# Side-chain swaps in a minibinder against a helix-turn-helix regulator

The surface covered by this binder centred on a helix whose valine, threonine and alanines lay among glutamates, a lysine and an arginine. It also took in a neighbouring helix and stretches near both ends of the chain. The target was a helix-turn-helix transcriptional regulator from Alphaproteobacteria, and the binder was a helical miniprotein of 93 residues.

Target sequence: MVAPVSGLCDIKNINTGLNMSILKISIRQVKAARALLAWSQEDMARESGVSLPTIRRLEAQDGDIGGRPETGEKIRVTLEAAGVEFIPENGGGAGVRLKKSAVT

Starting binder sequence: SELERLAREVERAFEEALKRAKNLRELFKEVYEKVLELLPEAYRGAMRVVIRKHERGRLEQARNGFVKVLSYALNASDEQIEEMIRYYERRLQ

Computed backbone of the complex, before any changes:
């Protein structure tokens, strides 16, 4: 009855910064992701659980998502669950795209 | 640790659902609902997106979103989550 959880139980040792780099997304990337999904700011607030005033405040700023890390994480994970892929800066410019199976 | 506890609870949700589910759609319906209860508040919005896609018959899209949610919540790679999910899928078949 041994479950195949050994990989999950080792998660503390595989954190080599991959998830940390994912947390550094820009306001431009968030706006573009929302546009790709055809979401209003109200839609994003509803789907992410982040208040609409907070969404409006964040999108009015420049640079990377600031504020509390939890807020940015809510937004990012919700956008990714909806099918958005964030493309990190890797020699080229940072970007966003929709996964092939997530068009709708 | 807290992540290890959460990982065990997720796997328990699969084990419990396997006792009742007749097919993958039923398996994931039960698992998604339980995981929504288990996750920190930060991930509940994303899980509702997953559940909505599943309810609408977008089963693969829901599954892909679930992989992403668990990857964040458990601080694990997509591949690790996918491998765990495949284990439970095979046990149903």
């Amino acid at each position: 009855m041994v479950a195949p959880v050994s990989g999950l139980c080792d998660i503390k040792n595989i954190n080599t910064g991959l998830n940390m780099s994912i947390l550094k997304i820009s306001i431009r990337q968030v706006k573009a992701a929302r546009a790709l999904l055809a979401w209003s700011q109200e839609d994003m607030a509803r789907e992410s659980g982040v208040s609409l005033p907070t969404i409006r405040r964040l999108e009015a700023q420049d640079g990377d998502i600031g504020g509390r890390p939890e807020t940015g994480e809510k937004i990012r994970v919700t956008l990714e669950a909806a099918g958005v892929e964030f493309i990190p800066e890797n020699g080229g410019g940072a970007g966003v795209r929709l996964k092939k199976s997530a068009v709708t | 640790s807290e992540l290890e506890r959460l990982a065990r609870e997720v796997e328990r949700a699969f084990e419990e659902a396997l006792k009742r589910a007749k097919n993958l759609r039923e398996l994931f319906k039960e698992v998604y609902e339980k995981v929504l209860e288990l996750l920190p508040e930060a991930y509940r919005g994303a899980m509702r997106v997953v559940i909505r896609k599943h309810e609408r018959g977008r089963l693969e899209q829901a599954r892909n979103g679930f992989v992403k949610v668990l990857s964040y919540a458990l601080n694990a790679s997509d591949e690790q989550i996918e491998e765990m999910i495949r284990y439970y899928e095979r046990r149903l078949q």

Binder helix 3 lay along the target from E73 to A82 and reached across to target E47. Helix 4 met the target around E80 and along its C-terminal tail, while helices 1 and 5 touched its N-terminal region. Each variant was made from, and compared with, the parent sequence, meaning the best design up to that point. All structures, gains, losses and neutral results here were computed, not measured.

Variant 1. V49K+R52W+Q61R was predicted to bind far more weakly than the parent sequence and was dropped. On binder helix 3, V49 had rested against target E47 and A82, and R52 had formed a salt bridge with that same glutamate. On helix 4, Q61 had contacted target A102 and T104. The variant could not be placed reliably on the target. Removing the salt bridge may have contributed, but the three swaps could not be judged separately.

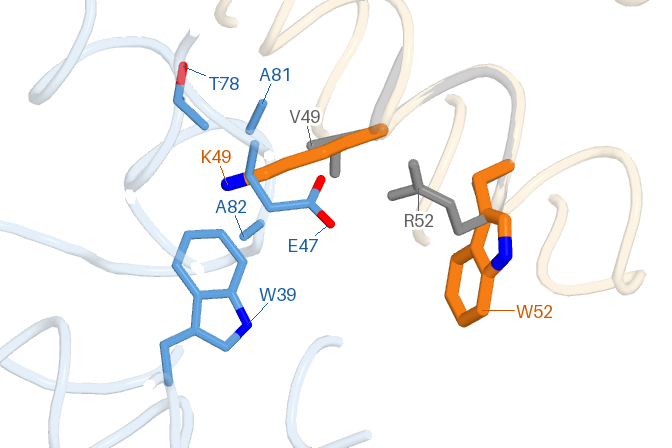
V49K+R52W overlaid on the parent sequence's pose, with old side chains in gray, new ones in orange, and target W39, E47, T78, A81 and A82 in blue. Throughout, dashed lines are the polar contacts of just the one model drawn; the description keeps to bonds found in a majority of the models.

Variant 2. With A7L, the modelled interface was essentially unchanged, and the swap was not kept. The alanine on binder helix 1 had only grazed target L8, whereas leucine packed against it. Pairing two leucines is usually favorable chemistry, but this extra contact apparently added little.

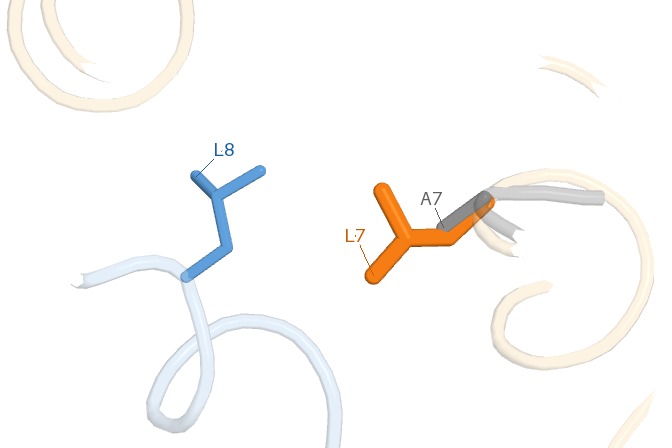
A7L beside target L8.

Variant 3. The predicted effect of A42D was strongly negative, so alanine stayed. This residue on binder helix 3 had packed against target K74, and with aspartate no dependable binding arrangement emerged. An acid beside a lysine can look attractive, but target E70 and E73 were also nearby. The site probably preferred nonpolar contact with the lysine's carbon chain to another negative charge.

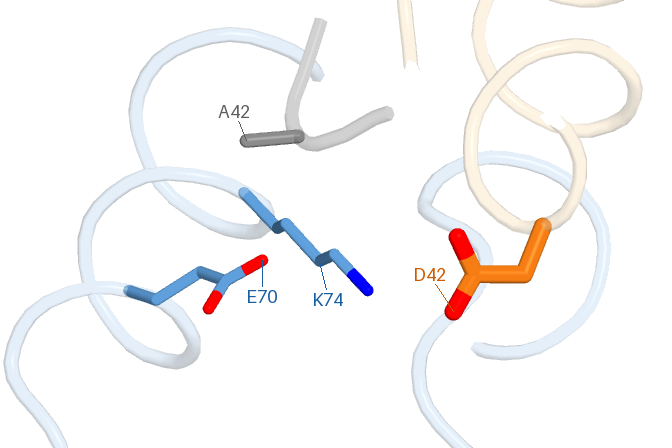
A42D superimposed on the parent sequence's pose, near target E70 and K74.

Variant 4. L3K+E11A+Y72R was predicted to bind more tightly and became the parent sequence. On binder helix 1, position 3 had no lasting target contact in either form, and position 11 stayed against target V5. On helix 4, Y72 had hydrogen-bonded to target R76 and E80. Arginine kept the packing on target V77 and formed a salt bridge with E80, while binder K68 lost its own bridge to that residue. The new pairing may have outweighed the arginine's closeness to positively charged target R76, although no swap was tested alone.

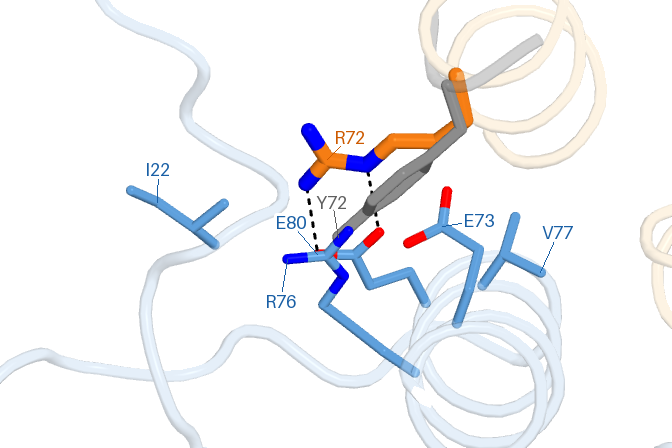
Y72R among target I22, E73, R76, V77 and E80.

Variant 5. G45P improved the modelled interface and was carried forward. Glycine on binder helix 3 had scarcely reached target E47 and T78, whereas proline rested on target S48. The binder shifted, bringing its A7 onto target I11 and its N64 onto target K99. In exchange, binder E4 left target C9, and binder E41 lost a salt bridge to target K74. Proline may have helped by adding a compact packing surface and stiffening the backbone early in the helix.

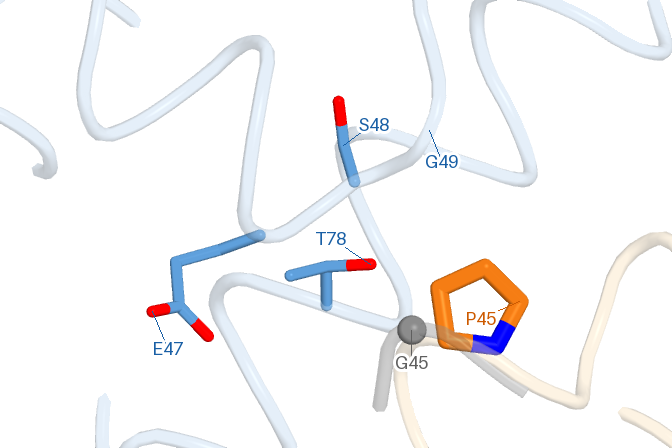
G45P with target E47, S48, G49 and T78.

Variant 6. R8A had a neutral predicted effect, and the parent sequence stood. Neither side chain at this helix 1 position made a consistent contact with the target, which probably explains the result. The binder did move, and its A7 lost contact with target I11 at no evident cost.

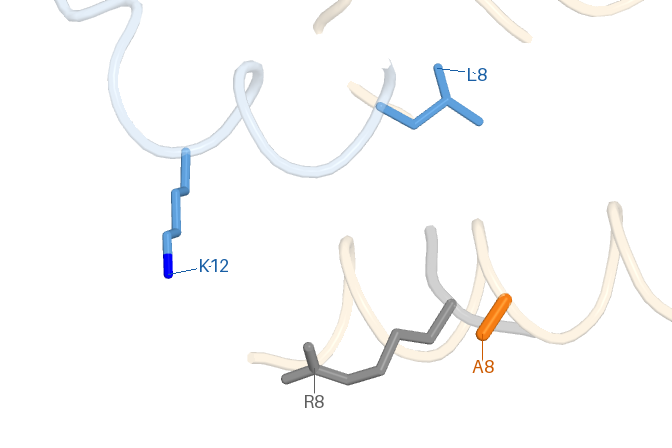
R8A shown with target L8 and K12.

Variant 7. With A42G+E60N+Q80N, the modelled interface deteriorated sharply, and the swaps were discarded. Binder A42 had packed against target E70 and K74, while E60 on helix 4 and Q80 on helix 5 had only brushed target S101 and I14, respectively. The new complex was too uncertain for its contacts to be read. Glycine was a plausible cause, since it removes a packing methyl group and loosens helices, but its effect was not isolated.

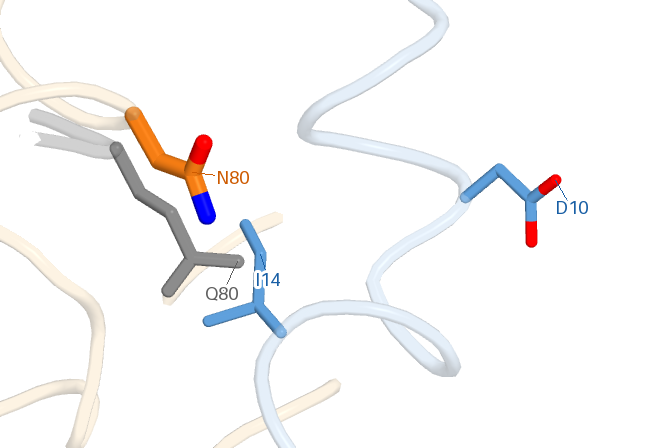
Q80N with target D10 and I14.

Variant 8. A42L had a positive predicted effect and joined the parent sequence. Where alanine on binder helix 3 had met target E70 and K74, leucine met target E73 and K74. Elsewhere, binder A11 gained packing against target V5, and binder M84 against target P4. Glutamate and lysine carry nonpolar carbons beneath their charged tips, and leucine probably covered these more fully than alanine. That reading also fitted the losses in the aspartate and glycine variants.

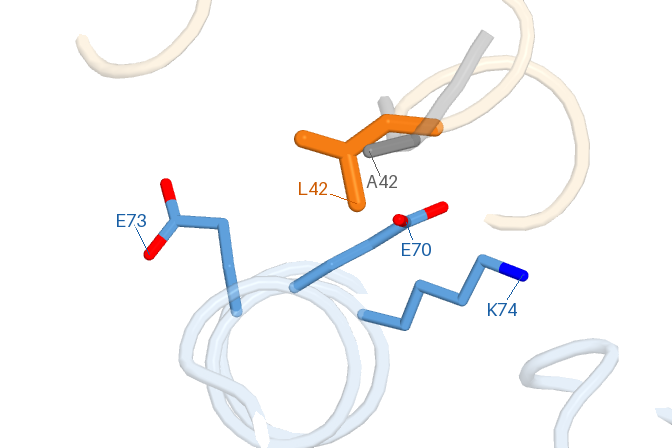
A42L alongside target E70, E73 and K74.

Variant 9. The Y43E variant was predicted to bind much more weakly and was set aside. Tyrosine on binder helix 3 had done two jobs, hydrogen-bonding to target E73 and packing against both E73 and V77. Glutamate gave no trustworthy placement. It presumably gave up the ring's packing while setting a negative charge beside an acidic target residue.

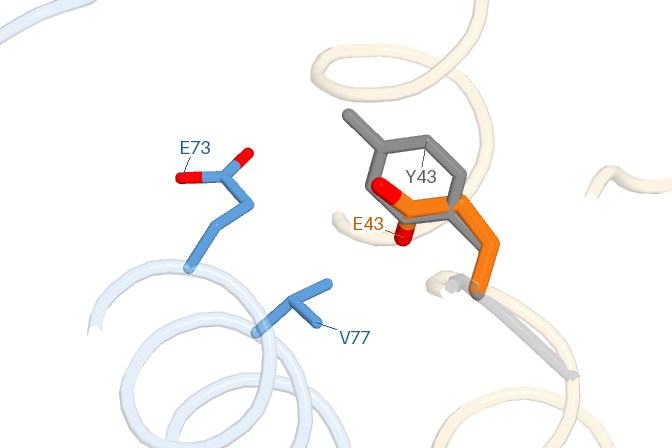
Y43E overlaid on the parent sequence's pose, with target E73 and V77.

Variant 10. Q61E left predicted binding about where it was and was not adopted. Glutamine on binder helix 4 had hydrogen-bonded to the backbone of target S101 and V103 and packed against A102 and V103. Glutamate only skimmed S101. Binder N64 also lost its hydrogen bond to target S101, and binder Y87 left target A3. Contacts near the target's chain ends seemed to count for little here, perhaps because such loops are often mobile.

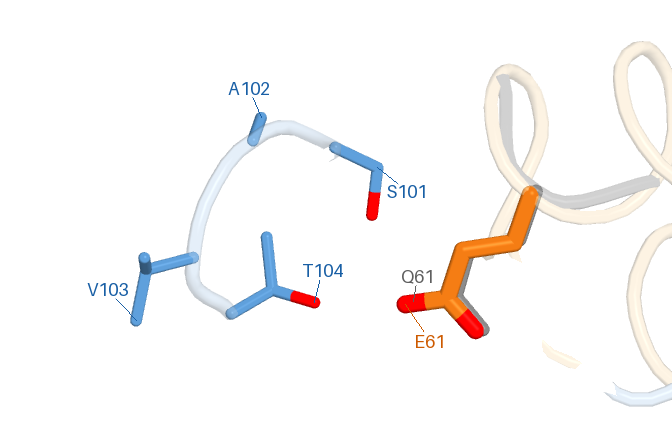
Q61E beside target S101, A102, V103 and T104.

Variant 11. For R52E the predicted effect was negative, so arginine was retained. On binder helix 3 it had formed a salt bridge with target E47, whereas glutamate found no stable partner on the target. The charge reversal most likely removed a useful attraction and may have added repulsion.

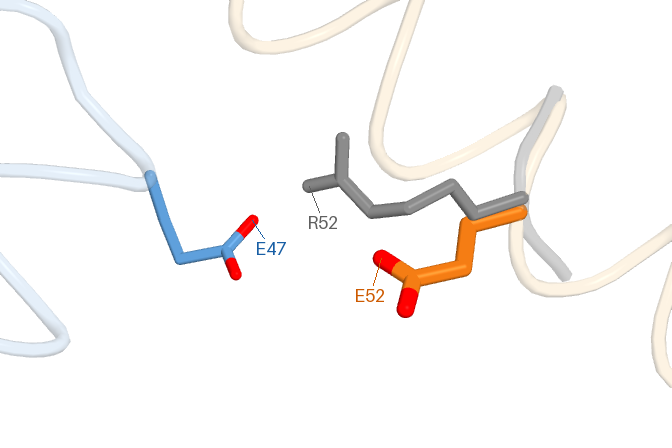
R52E and target E47.

Variant 12. P45Y+K53W+Q80V made the modelled interface deteriorate greatly and went no further. On binder helix 3, tyrosine spread over target E47, S48 and G49, where proline had packed only on S48. Tryptophan replaced the lysine's packing on target A82 with glancing contacts, and valine on helix 5 similarly loosened contact with target L8. Binder R72 gained packing on target R76 and binder N75 a hydrogen bond to target N15, but binder A11 and Y87 left target V5 and A3. The bulky rings may have disturbed the fit, though no single swap could be blamed.

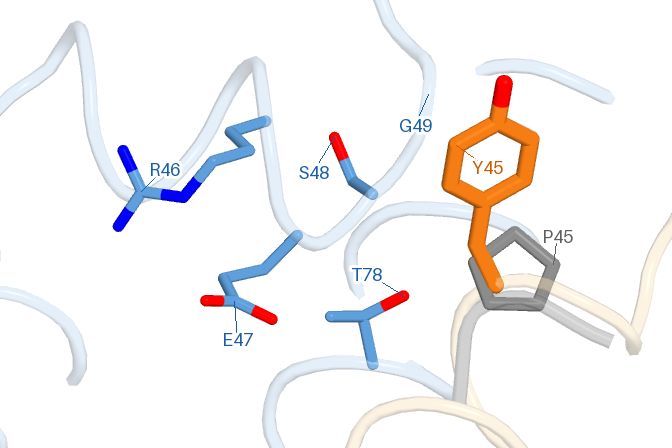
P45Y with target R46, E47, S48, G49 and T78.

Variant 13. V49M was predicted to bind about as tightly as the parent sequence, which kept its valine. That valine on binder helix 3 had lain against target A81 and A82, while the longer methionine reached target W39, T78 and A82. Binder K53 lost its packing on A82, and binder R72 moved its salt bridge from target E80 to E73 and gained contact with R76. The gains and losses apparently cancelled.

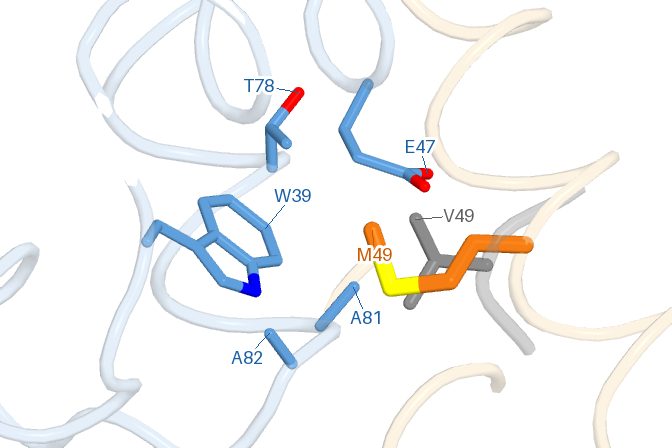
V49M among target W39, E47, T78, A81 and A82.

Variant 14. K68Y+E83L+Y87E had a large negative predicted effect and was rejected. Position 68 on binder helix 4 packed against target E80 as either residue. On helix 5, position 83 lost its contact with target P4, and position 87, which had covered target M1, A3 and P4, kept only P4. Binder M84 also left P4, and binder N64 lost its hydrogen bond to target S101. Poorer packing along helix 5 was a reasonable explanation, though the individual contributions remained unknown.

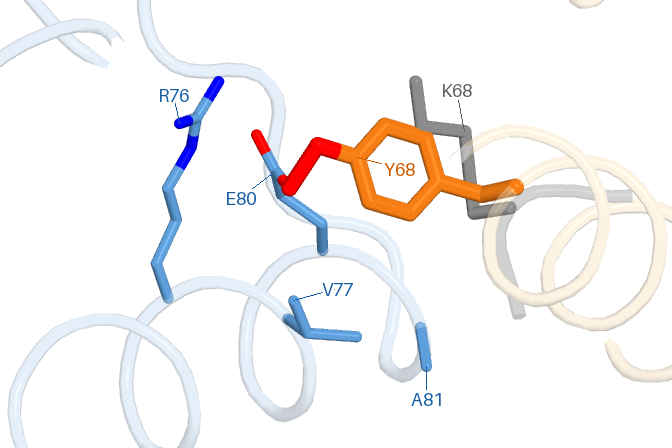
K68Y with target R76, V77, E80 and A81.

Variant 15. After A46N, the binder was predicted to bind far more weakly, and the parent sequence was unchanged. Alanine on binder helix 3 had sat against target V77, in the middle of the covered surface. With asparagine, the binder had no convincing position on the target. A larger, polar side chain probably fitted badly into this close, nonpolar contact.

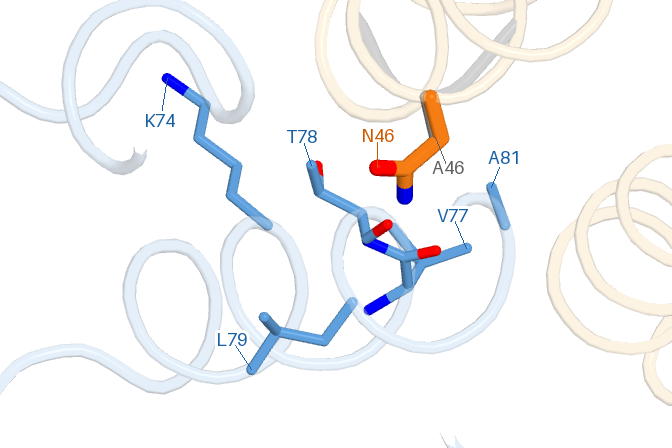
A46N placed on the parent sequence's pose, with target K74, V77, T78, L79 and A81.

Variant 16. A46G caused the modelled interface to deteriorate severely and was not kept. Glycine removed the methyl group that had rested on target V77, and the binding geometry became uncertain. Lost packing and a more flexible helix 3 could both have contributed. Together with the asparagine result, this suggested a need for a small, nonpolar, helix-favoring side chain.

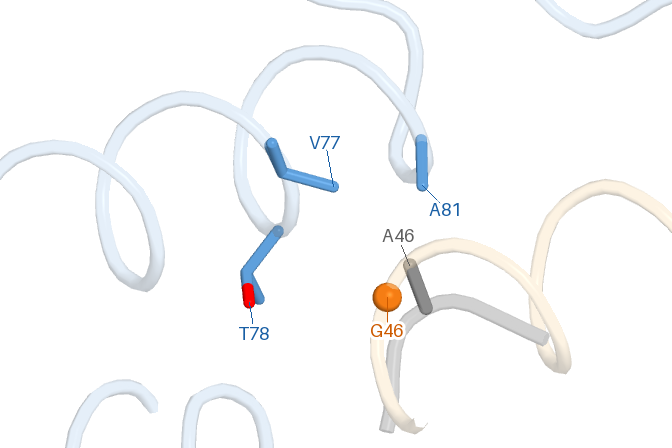
A46G with target V77, T78 and A81.

Variant 17. The predicted effect of F28W+K53L+Q80E was negligible, and the swaps were not taken up. Position 28 on binder helix 2 had no persistent target contact before or after. Binder K53 had packed on target A82 and binder Q80 on target L8, whereas their replacements only grazed target A81 and I11, respectively. Binder E60 gained packing on target S101. The lost contacts were apparently minor or compensated.

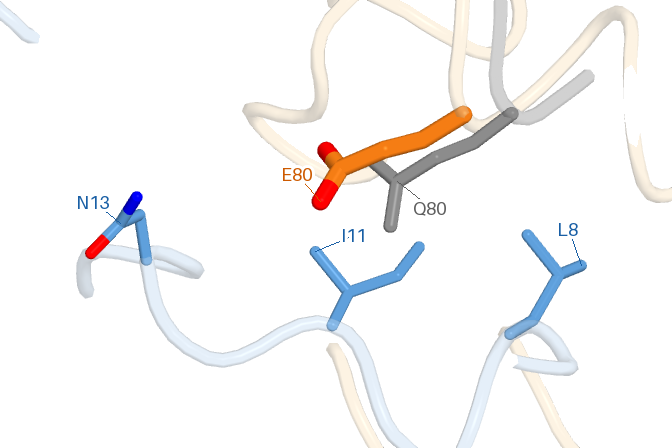
Q80E with target L8, I11 and N13.

The best design overall was variant 8, which carried L3K+E11A+A42L+G45P+Y72R. It was predicted to bind far more tightly than the starting design, and its interface was modelled with confidence.

Final binder sequence: SEKERLAREVARAFEEALKRAKNLRELFKEVYEKVLELLPELYRPAMRVVIRKHERGRLEQARNGFVKVLSRALNASDEQIEEMIRYYERRLQ

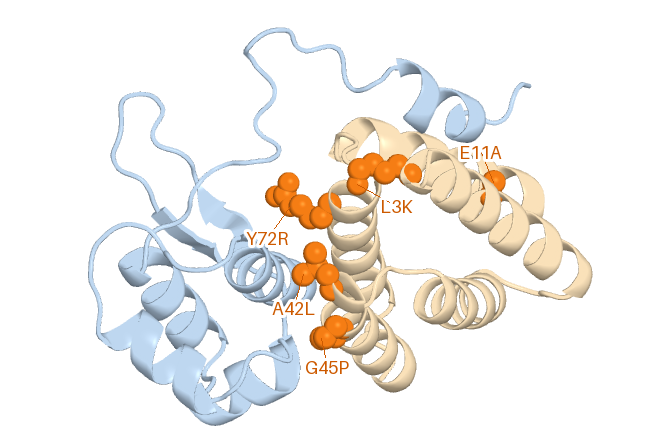
The whole final complex, with the target in pale blue, the binder in pale orange and the side chains that differ from the start as orange spheres.

The predictions favored a binder anchored by a closely fitted helix 3. The preferred residues were a nonpolar leucine at 42 against target E73 and K74, a tyrosine at 43 to hydrogen-bond with target E73 and cover V77, and a small alanine at 46 against that same valine. A compact proline at 45 suited target S48, and a positive arginine at 52 paired with target E47. Binder position 49 accepted either valine or methionine beside target A82.

Support for other positions came from combined swaps and was less direct. It favored arginine at binder position 72, facing target E80, and preserving binder E83, M84 and Y87 around target P4. Extra bulk at binder position 7 and the hydrogen bonds from position 61 to the target's tail made little difference. The predictions argued most clearly against acidic side chains at binder positions 42, 43 and 52, and against glycine or a larger polar residue at 46. More tentatively, they discouraged glycine at 42 and bulky aromatic rings at 45 and 53 together.